Designing a minibinder against mycothiol acetyltransferase

A histidine in a loop offers the only aromatic ring at the site we are looking at, a surface where valines and alanines lie among charged side chains. The target is mycothiol acetyltransferase from Actinomycetes, and the binder is a helical protein of 82 residues. Every structure and binding outcome here is a computed prediction, not a measurement.

Target sequence: MSVETEVVHEATDELVEAFARLLPQLSSKAKPLDHEAVGRLTGASTNTLLAARVEGVIVGMLTLVMSPLPSGLRAHIEDVVVDTAARGHGVGKVLIDKALVLAADAGARTVDLTSRPSREAANRLYERAGFQRRESAVYRVTLD

Starting binder: QSPEAIVEGVRRNARYYLERAARGLEINLYNLLFHIGGFMEKARDSPEIRRAVREMLEGLARHSDPPARRLARWMLEGLDRQ

At the start, helix 4 of the binder sets W74 against the target's M1, V54, A86, V91 and that histidine, H89. Along helix 2, the binder's Y30 hydrogen-bonds to target E14, L33 rests on target R21 and V57, and M40 covers target T84 and A85. All replacements are in the binder, and each mutant is built on, and compared with, the best design so far.

1. We begin with L29->A, W74->F and E77->I, which together are predicted to be harmful. The model cannot place this mutant with confidence. Alanine shortens a side chain that rests on target V57, and phenylalanine offers the target residues around H89 a smaller ring, so lost packing is a plausible cause.

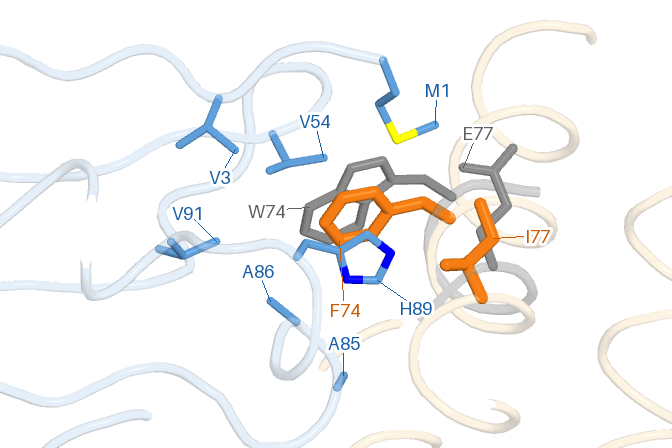
W74->F and E77->I near target M1, V54, H89 and V91, with old side chains gray, new ones orange and target residues blue. Throughout, dashed lines are the polar contacts of just the one model drawn; some don't hold up in repeat predictions, and the text doesn't count them.

2. With G37->T and R70->K, the design is less likely to bind, by the model, and no reliable pose emerges. G37 grazes target D83, T84 and A85, where a branched side chain may not fit. Lysine keeps the charge of R70 but may not reproduce its salt bridge to target E55.

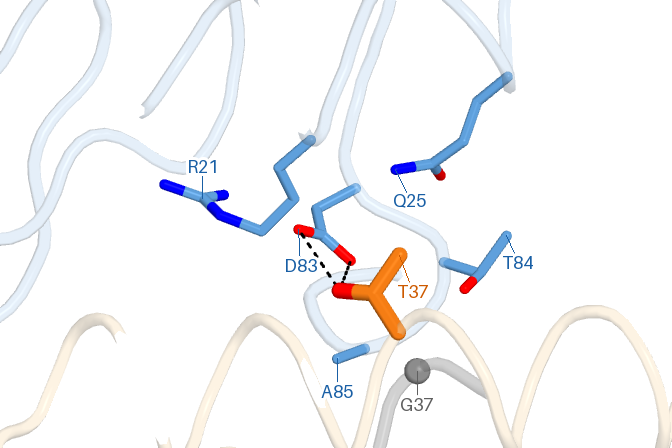
G37->T beside target D83, T84 and A85.

3. Combining Y30->W, M40->Q and R70->K is predicted to be harmful. The placement is uncertain, so we reason from the old contacts. Tryptophan lacks the tyrosine hydroxyl suited to target E14, glutamine puts a polar amide by target A85, and the arginine paired with target E55 is gone again.

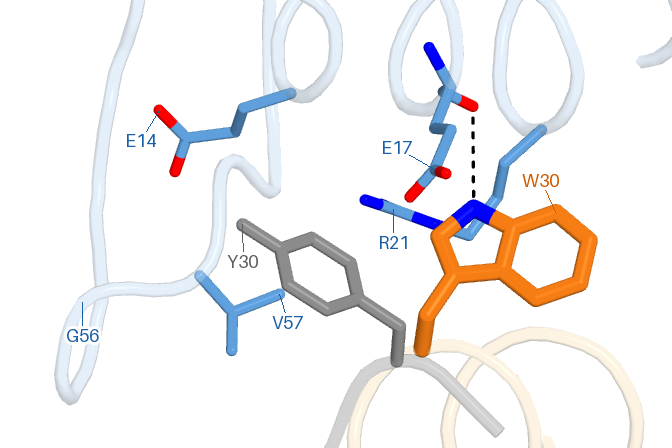
Y30->W with target E14, R21 and V57.

4. W74->F, M75->Y and R81->A make binding less likely, by the model, and leave no dependable pose. Besides shrinking the ring at 74, they add bulk against target A85 and remove the arginine that hydrogen-bonds to the backbone of target G88. Any of these could contribute, and we keep the starting design.

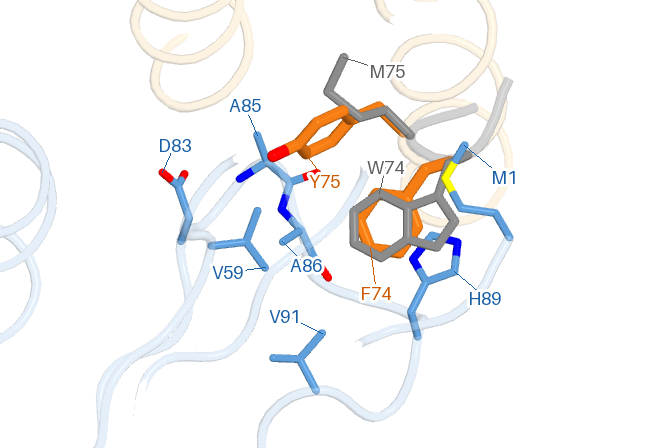
W74->F and M75->Y, laid onto the earlier design's pose, near target A85, A86 and H89.

5. Now take L33->F, I36->M and M40->F. This mutant is far more likely to bind, by the model. F33 keeps the leucine's contacts with target R21 and V57 and extends to target V59, D83 and A85. F40 still covers target T84 and A85, while M36 only brushes the latter, where isoleucine had packed. Elsewhere, binder Y30 gains a hydrogen bond to the backbone of target G56, and binder E41 loses its packing and hydrogen bond with target T84 and its salt bridge to target R87. The broad ring at 33, spanning target strand and helix, is a tempting explanation, but the replacements come together. We carry all three forward.

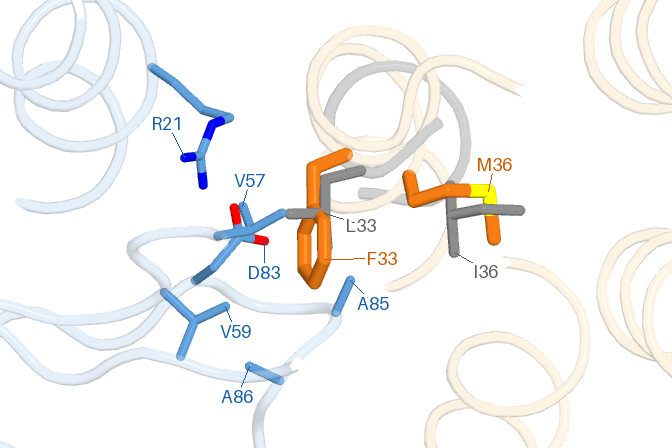
L33->F and I36->M with target R21, V57, V59, D83 and A85.

6. The set F40->I, M75->I and G78->D is predicted to be very harmful, and the binder finds no convincing position. Isoleucine cannot offer target T84 and A85 a flat ring, and aspartate may crowd the spot where G78 approaches target R87 and H89.

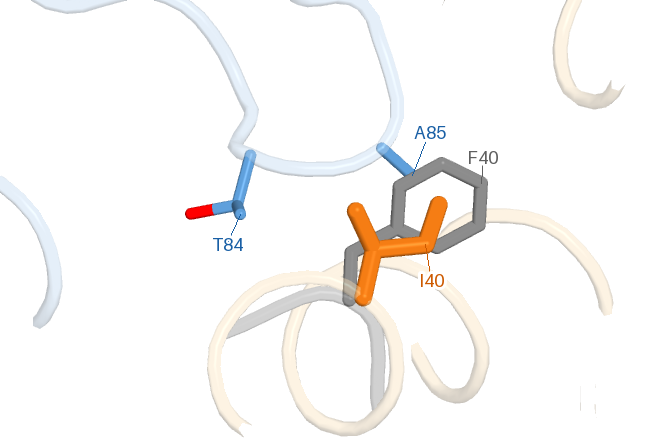
F40->I, laid onto the earlier design's pose, beside target T84 and A85.

7. G9->A with F34->T is predicted to be helpful. The contacts do not explain why: position 9, in helix 1, has no lasting contact with the target, and position 34 only skims target R21 before and after. Alanine may steady the helix, though that is conjecture. Both replacements join the best design so far.

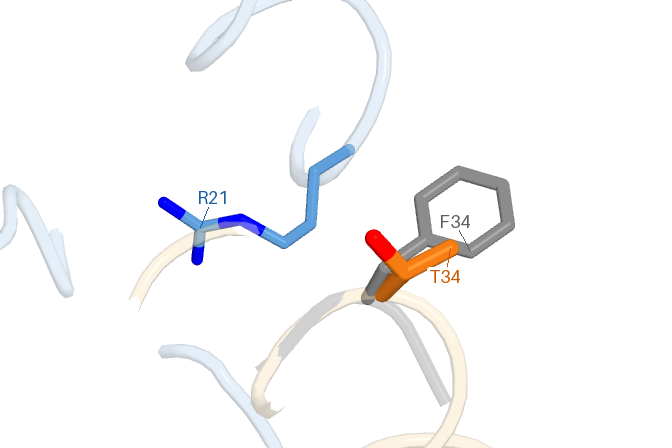
F34->T beside target R21.

8. After Y30->D, F40->W and G78->H, binding is much less likely, by the model, with no trustworthy pose. Y30 hydrogen-bonds to target E14 and the backbone of target G56, whereas aspartate is shorter and would bring a like charge toward that glutamate. The larger residues at 40 and 78 may also fit poorly.

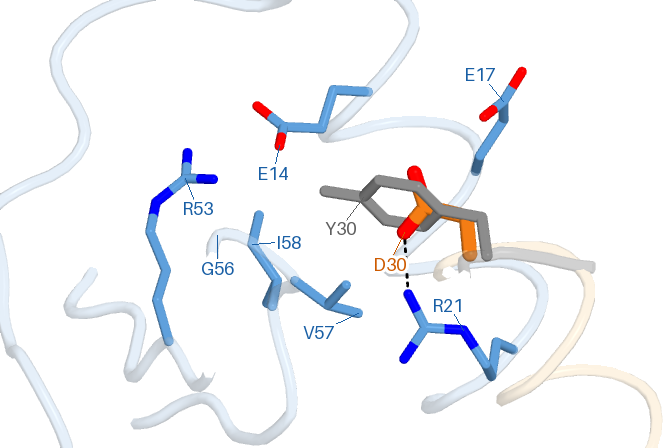
Y30->D with target E14, G56 and V57.

9. E41->Q and E77->D are together predicted to be harmful. Position 41 still grazes target T84 but no longer target R87, and position 77 stays at the fringe of target H89. Losing a negative charge near the arginine may matter, although such faint contacts explain little.

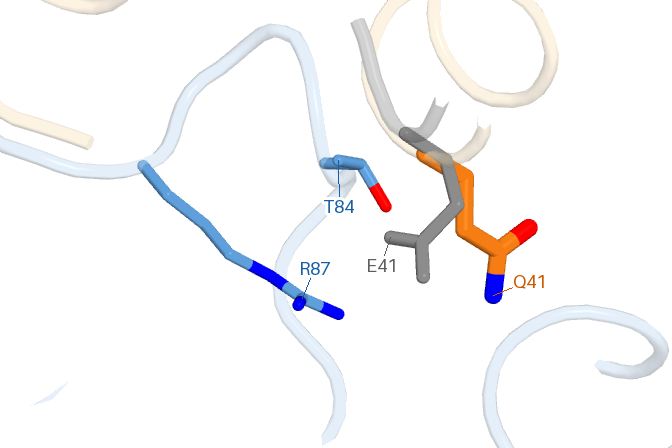
E41->Q near target T84 and R87.

10. The mutant carrying F40->S, P67->L and E77->P is far less likely to bind, by the model, and its position is unresolved. Serine would leave much of target T84 and A85 uncovered. P67 and E77 hardly meet the target, but a proline at 77 could disrupt helix 4.

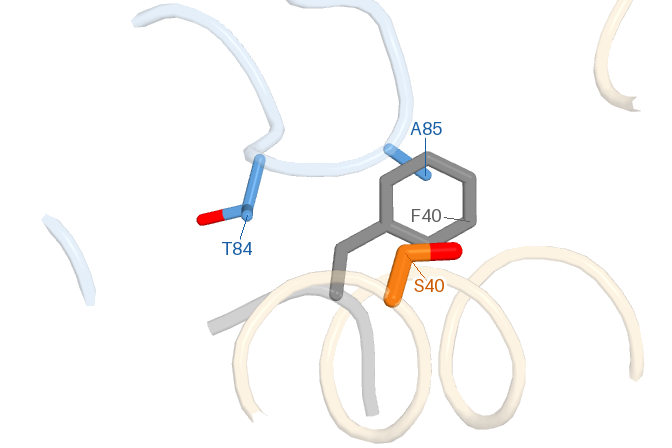
F40->S beside target T84 and A85.

11. Next come F33->L, W74->R and E77->R, predicted to be strongly harmful. The model settles on no clear pose. Leucine presumably gives up the ring's reach to target V59, D83 and A85, while arginine at 74 brings a charge to the largely nonpolar patch around target V54 and V91.

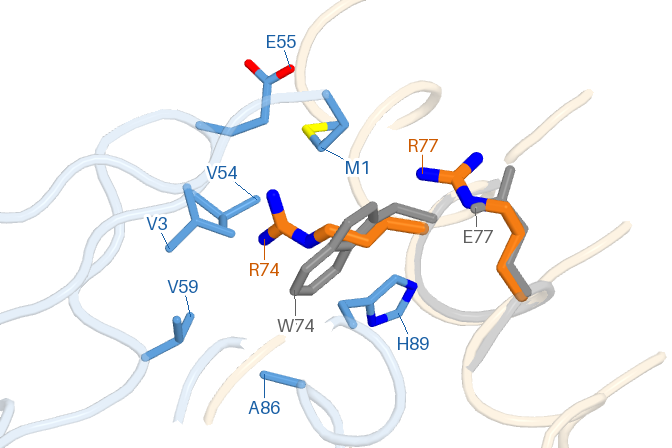
W74->R and E77->R, laid onto the earlier design's pose, near target M1, V54 and H89.

12. With F33->L, F40->G and G78->E, the design is much less likely to bind, by the model, and cannot be placed reliably. Two rings that meet target A85 disappear at once. Glycine may also loosen helix 2, and glutamate adds bulk near target R87 and H89.

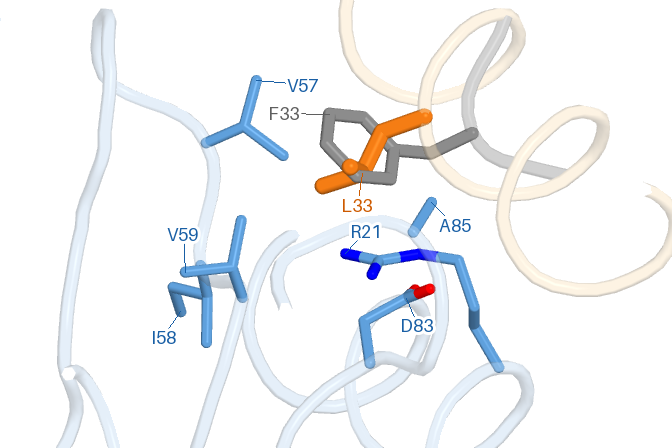
F33->L, laid onto the earlier design's pose, with target R21, V57, V59 and A85.

13. F33->D, G37->D and F40->P are predicted to be very harmful as a group. There is no firm pose to inspect, but both aspartates would sit near target D83, inviting repulsion. Proline removes the ring over target T84 and may bend helix 2.

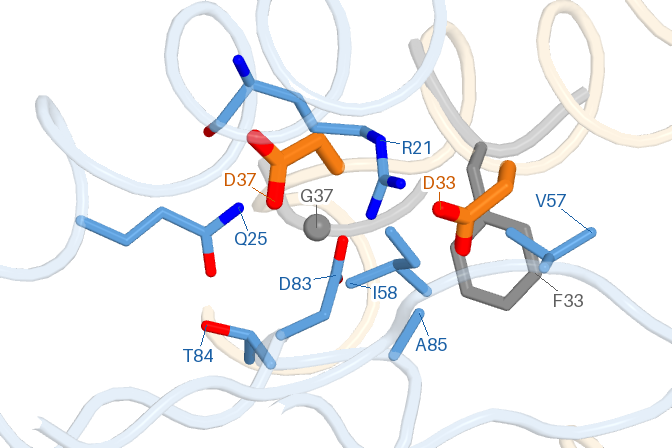
F33->D and G37->D, laid onto the earlier design's pose, near target R21, D83 and A85.

14. Y17->F, P67->D and W74->F leave the design far less likely to bind, by the model, with its placement in doubt. Y17 makes no persistent target contact. Aspartate at 67 could repel target E55, and phenylalanine at 74 may underfill the space by target H89, whose backbone hydrogen bond with the tryptophan could also be lost.

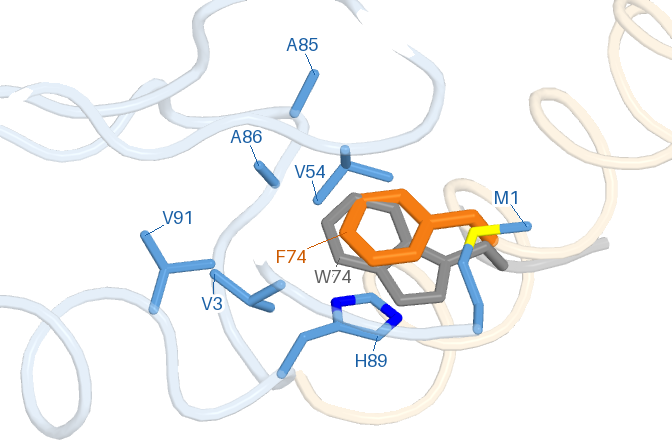
W74->F among target M1, V54, A86, H89 and V91.

15. Consider F33->Y, E41->D and E77->D, a combination predicted to be very harmful. Y33 gains a hydrogen bond to target D83 but leaves target R21, which binder T34 now contacts. D41 packs and hydrogen-bonds with target T84, and D77 remains marginal at target H89. Meanwhile, binder Y30 loses its packing against target E14 and its hydrogen bonds to target E14 and G56. The new hydrogen bonds apparently do not make up for what is lost.

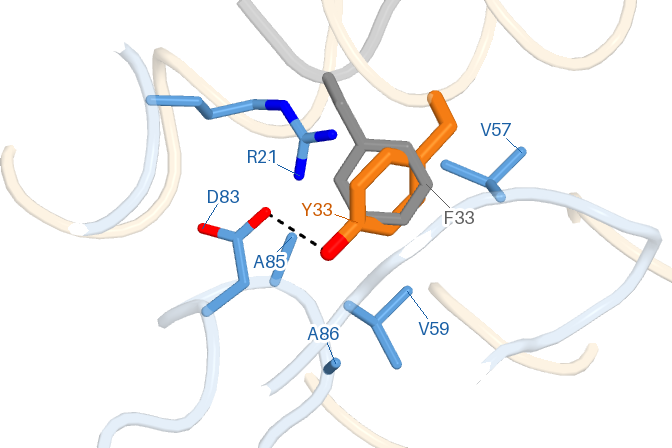
F33->Y with target R21, V57, V59, D83 and A85.

16. Y30->H and L71->A make binding much less likely, by the model. H30 still lies against target E14 and V57, but the tyrosine's hydrogen bonds are gone, perhaps because histidine is shorter. A71 loses light contacts with target V54 and E55, and binder F33 no longer packs against target R21 or D83, suggesting a wider shift in fit.

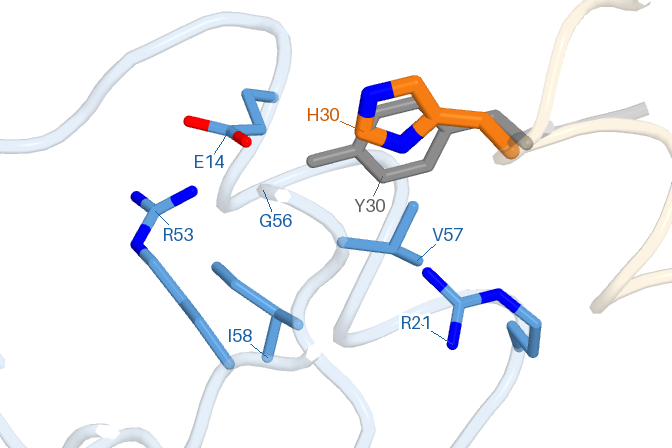
Y30->H with target E14, G56 and V57.

The best design overall is mutant 7, carrying G9->A, L33->F, F34->T, I36->M and M40->F. It is far more likely to bind than the starting design, by the model, and its interface is predicted with confidence.

Final binder: QSPEAIVEAVRRNARYYLERAARGLEINLYNLFTHMGGFFEKARDSPEIRRAVREMLEGLARHSDPPARRLARWMLEGLDRQ

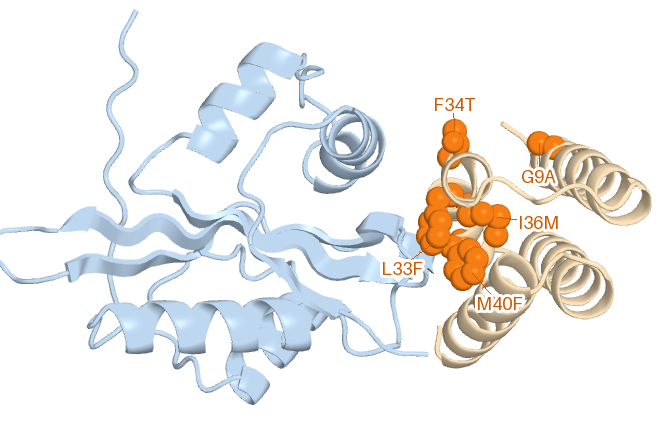
The final complex, with the target pale blue, the binder pale orange and side chains that differ from the start as orange spheres.

So what does this target want? No replacement is tried alone, so each preference is an inference. On binder helix 2, the predictions favor leucine at 29 against target V57, tyrosine at 30 to hydrogen-bond with target E14 and G56, phenylalanine at 33 to span target R21, V57, V59, D83 and A85, and phenylalanine at 40 over target T84 and A85. On helix 4, they favor tryptophan at 74 in the nonpolar patch beside target H89, with arginines at 70 and 81 to meet target E55 and the backbone of target G88.

The predictions also favor keeping glycine at binder positions 37 and 78, where room seems limited. They argue against putting charged or smaller residues in place of these aromatics, adding prolines within the contacting helices, and gaining hydrogen bonds elsewhere at the expense of those made by binder Y30.